# A helical minibinder against ATPase V1 subunit H

The site posed a problem of mixed chemistry. Its helices presented methionine, leucine and valine side chains among glutamines and charged residues, so a binder had to cover nonpolar surface while leaving the polar groups with partners or access to water. The target was a bilaterian protein containing the C-terminal domain of ATPase V1 complex subunit H.

Target sequence: MFPSSFDEYATEVKSGRLEWSPVHRSAQFWRENAPRLNEKNYELLRILIHLLETSRDTQVLSVASYDIGEYVRHYPRGKHVIEQLGGKQLVMQLLSHEDPNVRYEALLAVQKLMVHNWEYLGRQLEKEQNTTTTKPTTGSGVLTAKS

Starting binder sequence: MTKKEKLKKIEKENSKLDAKVAVALEKFYDEVEDADEKEKKEKFKELMDELAKIAKKLKRNAKRKKKILSEQ

In silico complex, binder last:
């Protein structure tokens, strides 16, 4: 029996060792699976949020921030879930993180969590990300140069 | 104020803070669309400073809600 892409995602999240595997940036994955993060009393979301609060690994913080953003992007009712779990204020706190990649991913997630017309603004950020491939290297002072 | 009224006030404050985030982001993207790299860095710092202020208020409000919900 083959593990599904969601089963592999869940295993990664439960391990606490998040990496930038292709699944995180797959629109198809999120389209098909975002509501499943609600399963088992929000088990995976609670782990992601715990990692935002406790991890010292900048890649883990960046991936967790990104995944929360994609969850709410593909499941808009998820904004209330993230608020109830305390994730919104934790993502906002990461905007002051010393690592520019963490700040960038936190900013993308903030846009999706808090902006009424996030689709429009999120497209601008994603457009810049997709055109440069090295967007995290632009650092704090050049958010649009994440392009 | 009753517990319910206190929670509604905090939720209303949070809604205004969310709107301020949206305004700050929209302003930033408008200002940097044609800006050079120096201007982009300056505007990005302004954005992040504004968002950090809002983040502190949201964190305080989250603590206030938690305290109210735990009260008898």
């Amino acid at each position: 029996m083959f593990p599904s892409s969601f089963d592999e995602y869940a295993t990664e999240v439960k391990s606490g060792r998040l990496e930038w595997s292709p699944v995180h940036r797959s629109a198809q994955f999120w389209r098909e699976n975002a509501p499943r993060l609600n399963e088992k009393n929000y088990e995976l979301l609670r782990i992601l949020i715990h990692l935002l609060e406790t991890s010292r690994d900048t890649q883990v913080l960046s991936v967790a921030s990104y995944d929360i953003g994609e969850y709410v992007r593909h499941y808009p009712r998820g904004k209330h879930v993230i608020e109830q779990l305390g994730g919104k204020q934790l993502v906002m706190q990461l905007l002051s993180h010393e690592d520019p990649n963490v700040r960038y991913e936190a900013l993308l997630a903030v846009q999706k969590l808090m902006v009424h017309n996030w689709e429009y603004l999120g497209r601008q950020l994603e457009k810049e990300q997709n055109t440069t491939t090295t967007k995290p290297t632009t650092g704090s002072g050049v958010l649009t140069a994440k392009s | 104020m009753t517990k319910k009224e206190k929670l509604k006030k905090i939720e209303k404050e949070n809604s205004k803070l969310d709107a301020k985030v949206a305004v700050a982001l929209e302003k930033f993207y408008d200002e940097v669309e044609d800006a050079d790299e120096k201007e982009k860095k300056e505007k990005f710092k302004e954005l992040m400073d504004e968002l950090a202020k809002i983040a502190k208020k949201l964190k305080r409000n989250a603590k206030r809600k938690k305290k109210i919900l735990s009260e008898q």

All structures and outcomes here were computed, not measured, with each effect on binding read from a predicted complex and the score of its interface.

In the starting model of the 72-residue binder, helix 1 placed V21, A22 and L25 against target M114, V115 and Q111, and its D18 formed a salt bridge with target K88. Helix 2 ran across target L107, L95, M92, Q93 and Q89, and its K65 paired with target E83. Each step mutated the parent sequence, meaning the best design up to that point.

## The rim near target Q111 and V115

Step 1 changed Y to F at position 29, on helix 1, and the variant was far inferior by the score. The tyrosine had only grazed target Q111, L121 and E128, yet without its hydroxyl the binder could not be placed reliably. A polar tip may have suited this partly polar rim.

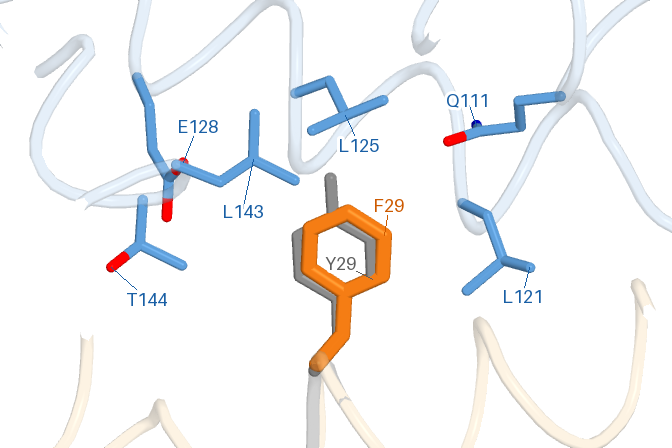
Y to F at position 29 is overlaid on the parent pose near target Q111, L121 and E128, with the old side chain gray, the new one orange and target residues blue. Here and below, any dashes link polar atoms that lie close in one sampled model; the discussion ignores those that don't recur across predictions.

Step 2 combined F to L at position 28, on helix 1, with E to Y at position 37, on helix 2. The modelled interface deteriorated sharply, and the binding arrangement became uncertain. Neither original residue had touched the target consistently, so contacts did not explain the loss, and the two mutations could not be separated.

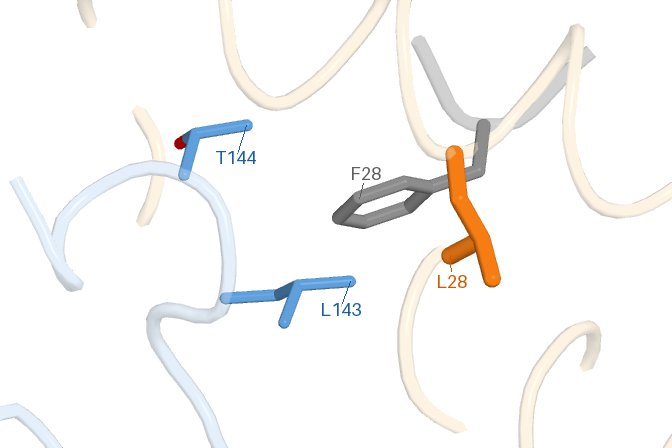
F to L at position 28 is overlaid on the parent pose beside target L143 and T144.

Step 3 introduced A to I at position 22 and A to L at position 52, giving what was expected to be a much weaker binder. A22 on helix 1 had rested against target V115, while A52 on helix 2 had brushed target S96. The variant had no dependable pose. Larger side chains may have crowded the interface at either position or both.

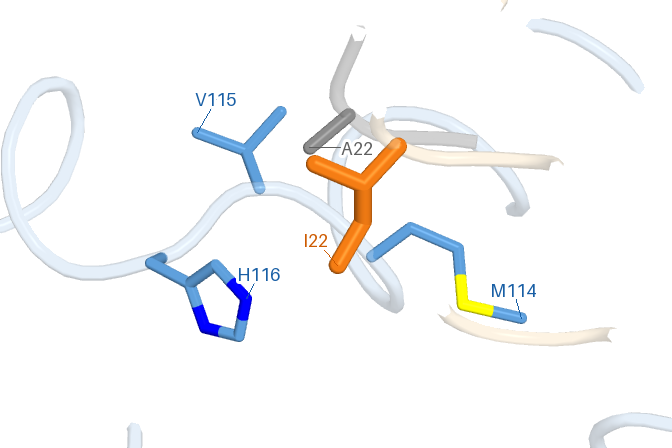
A to I at position 22 is shown with target M114, V115 and H116.

In step 4, E to N at position 37 was inferior by the score. The mutation shortened the side chain and removed a negative charge. The binder moved on the target, but neither residue made a lasting contact, which left the cause unclear.

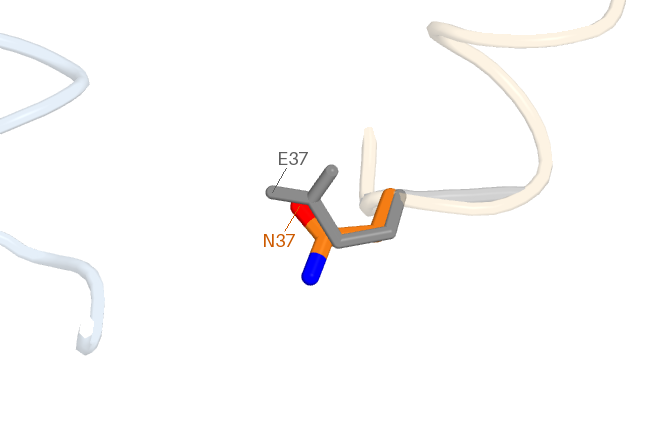
E to N at position 37 is shown with the old binder overlaid on the new pose and no target residue near enough to draw.

## The nonpolar patch and its borders

Step 5 paired Y to L at position 29 with L to Y at position 51, and the modelled interface deteriorated greatly. Binder Y29 had lain lightly against the rim around target Q111, and L51 on helix 2 had packed against target L95. No trustworthy placement remained. Losing the hydroxyl at position 29 echoed step 1, although a bulkier, more polar residue at position 51 could also have spoiled the fit between leucines.

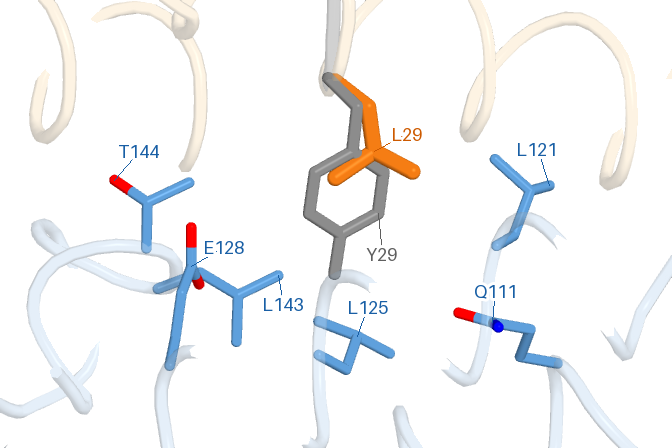
Y to L at position 29 is overlaid on the parent pose near target Q111, L121 and E128.

Step 6, V to I at position 21 with E to Q at position 37, was expected to give a weaker binder. In a shifted pose, I21 on helix 1 kept the valine's contact with target M114 and also reached M92, while binder Q37 found no steady partner. Step 4 made the lost charge a plausible cause, but this pair did not isolate it.

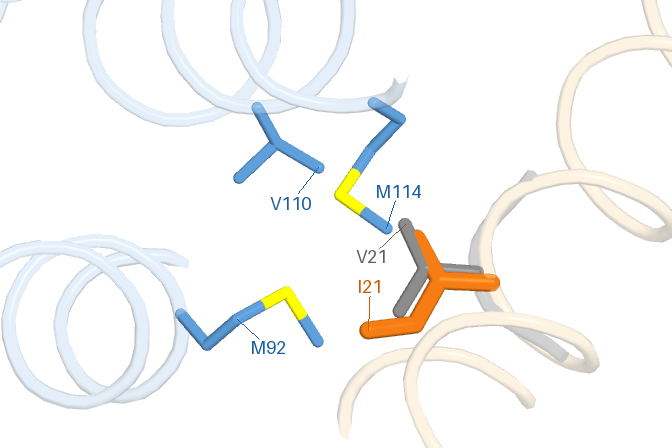
V to I at position 21 is shown near target M92, V110 and M114, with the old binder overlaid on the new pose.

Step 7 changed K to S at position 59, on helix 2, and the modelled interface deteriorated. The lysine had lain against target Q93, which serine scarcely reached in the altered pose. The long aliphatic stem of lysine probably supplied packing that serine could not. The starting design remained the parent sequence.

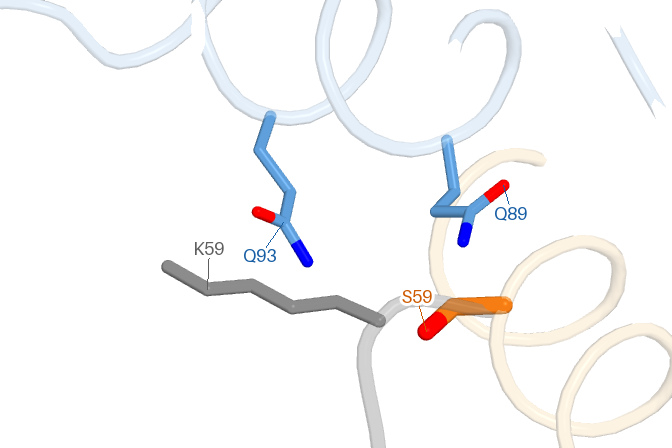
K to S at position 59 is shown with target Q89 and Q93.

Step 8, F to H at position 28, was superior by the score and became the parent sequence. Neither ring held a steady contact with the target, but the binder settled differently. Its D18 gained a hydrogen bond to target Q89, and its A52 and A55 gained packing against target S96 and Q93. In exchange, binder L25, M48 and I54 lost their packing against target Q111, L95 and M92, respectively. The benefit of the smaller, more polar ring therefore appeared indirect.

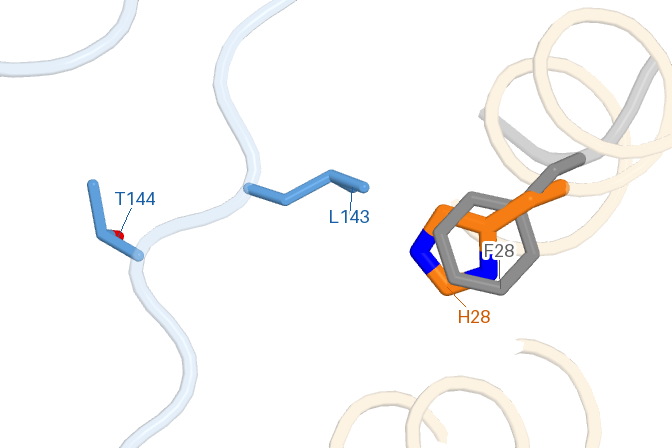
F to H at position 28 is shown with target L143 and T144.

## The polar side around target Q89 and E53

Step 9 made N to A at position 14 and K to G at position 66, and the result was far inferior by the score. N14 on helix 1 had skimmed target Q89, and K66 on helix 2 had formed a salt bridge with target E53. The variant could not be positioned with confidence. Loss of the charge pair, glycine's tendency to loosen helices and removal of the amide were all possible causes.

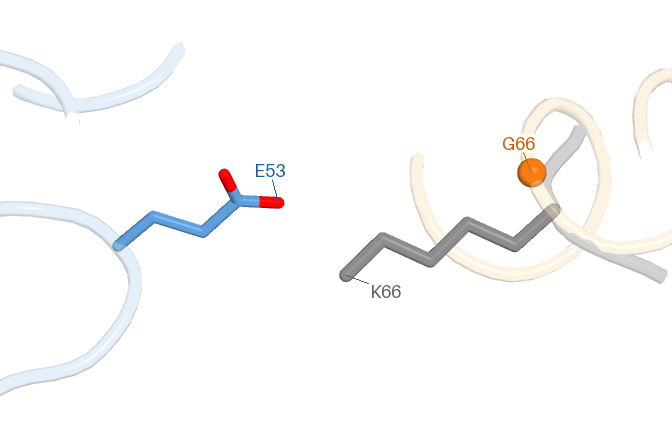
K to G at position 66 is overlaid on the parent pose beside target E53.

With D to E at position 18 in step 10, the modelled interface improved. The aspartate on helix 1 had hydrogen bonded to target Q89. Glutamate kept that bond, formed a salt bridge with target K88 and packed against M92. As the pose adjusted, binder N14 also gained packing and a hydrogen bond with target Q89. The extra methylene apparently gave enough reach to outweigh a close approach to the like charge of target E83. E18 joined H28 in the parent sequence.

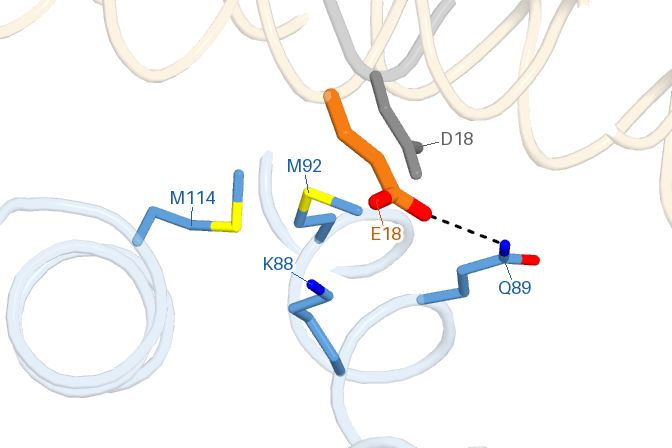
D to E at position 18 is shown with target K88, Q89, M92 and M114.

Step 11 combined E to G at position 26 with L to N at position 58, and the variant was expected to be a weaker binder. On helix 1, position 26 traded a faint contact with target V115 for one with W118. On helix 2, L58 had covered target M92, whereas N58 lay against target Q93 and hydrogen bonded to it and to Q89. The binder shifted, bringing its E18 onto target M114 but costing its N14 the bond to Q89 and its V21 the contact with M92. The new hydrogen bonds may not have repaid the uncovering of methionine, though glycine could also have weakened helix 1.

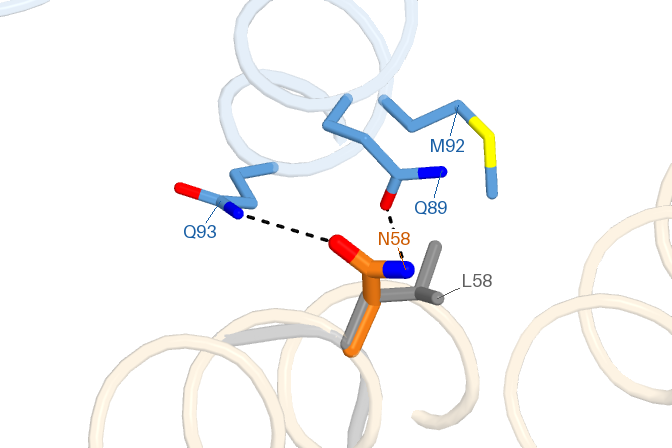
L to N at position 58 is shown near target Q89, M92 and Q93, with the old binder overlaid on the new pose.

## The face from target M92 to M114 and its periphery

Step 12 tested V to I at position 21 alone, and the score was essentially unchanged. Isoleucine retained the valine's packing against target M92 and added M114, but the pose moved and binder N14 lost its hold on target Q89. Gain and loss may have cancelled, and the parent sequence was kept.

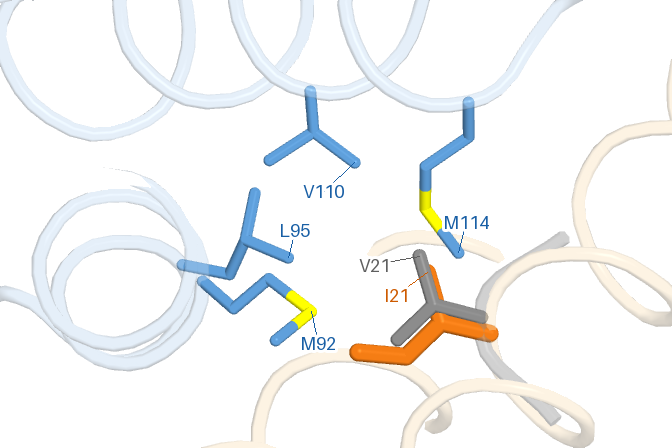
V to I at position 21 is shown near target M92, L95, V110 and M114, with the old binder overlaid on the new pose.

In step 13, H to L at position 28 was inferior by the score. Like histidine, leucine had no persistent target partner. Histidine had now outperformed both phenylalanine and leucine, which suggested a preference for polarity here, although the contacts offered no mechanism.

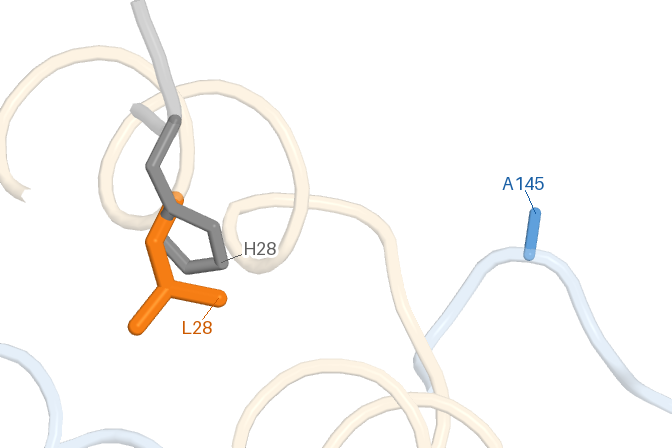
H to L at position 28 is shown with target A145.

Step 14 changed A to V at position 55, on helix 2, and the modelled interface deteriorated severely. Valine met target Q93, L95 and S96 just as alanine had, but the binder was displaced. Its E26 gained packing against target V115 and its K59 a hydrogen bond to S96, while its N14 lost its hold on target Q89 and its L51 no longer packed against L95. The branched side chain probably acted as a wedge where the helices approached closely.

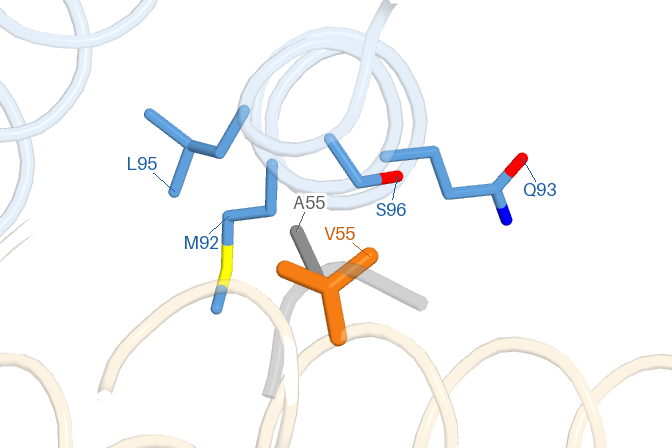
A to V at position 55 is shown with target M92, Q93, L95 and S96.

Step 15 joined V to I at position 21 with F to Y at position 44, and this design was expected to be a stronger binder. I21 again added target M114 to its contact with M92. On helix 2, F44 had touched target L107 and L125, while Y44 kept only L107. In the new pose, binder L47 reached target L107 and binder E18 packed against K88 and M114, although the hydrogen bonds from N14 and E18 to target Q89 were lost, along with N14's packing there. Since I21 alone had been neutral in this parent sequence, the gain seemed to need the tyrosine, by itself or in combination. No hydrogen bond from its hydroxyl to the target appeared to explain this. Both mutations were carried forward.

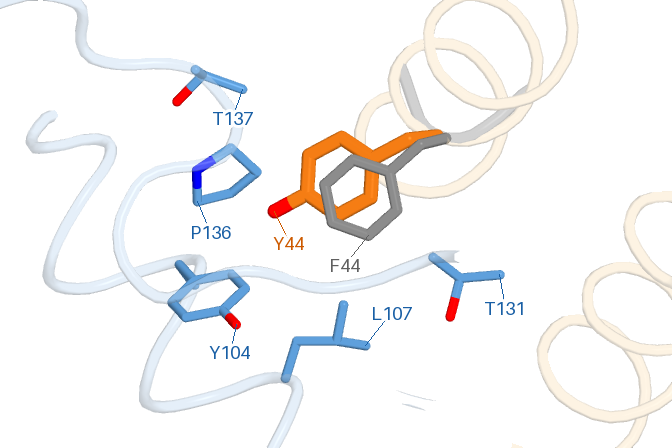
F to Y at position 44 is shown near target Y104, L107 and T131, with the old binder overlaid on the new pose.

Step 16, E to I at position 39 on helix 2, was about level with the parent sequence by the score. Neither the acid nor its nonpolar replacement engaged the target steadily. A shift in pose took binder E18 away from target E83 without evident benefit, and the mutation was not kept.

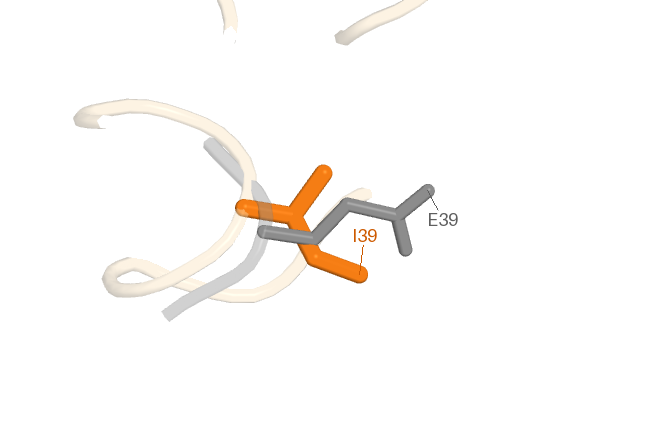
E to I at position 39 is shown with no target residue near enough to draw.

## The interface as a whole

The best design came from step 15. It carried D to E at position 18, V to I at position 21, F to H at position 28 and F to Y at position 44. It was far superior to the start by the score, and its interface was predicted with confidence.

Final binder sequence: MTKKEKLKKIEKENSKLEAKIAVALEKHYDEVEDADEKEKKEKYKELMDELAKIAKKLKRNAKRKKKILSEQ

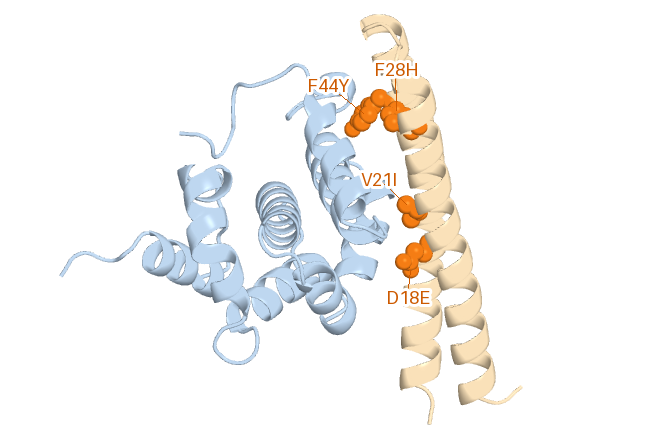
The final complex is shown with the target pale blue, the binder pale orange and the side chains that differ from the start as orange spheres.

The predictions favored a nonpolar center, with binder I21 and L58 on target M92, I21 also on M114, and L51 on L95. Binder Y44, L47 and M48 covered target L107. Small residues suited the close approach to target S96, most clearly alanine at position 55 and possibly at position 52.

Around that center, the models favored long side chains with polar ends. Binder E18 paired with target K88 and binder K66 with target E53, while K59 lay along target Q93. Binder Y29 hydrogen bonded to target Q111, against which L25 also packed. Away from steady contacts, histidine was preferred at position 28 and glutamate at position 37.

The predictions argued against adding bulk at position 55, removing the hydroxyl at position 29 and shortening position 59 to serine. Glycine in the helices, larger residues at positions 22, 51 and 52, and a polar residue at position 58 also looked unfavorable, although those were tested only in pairs.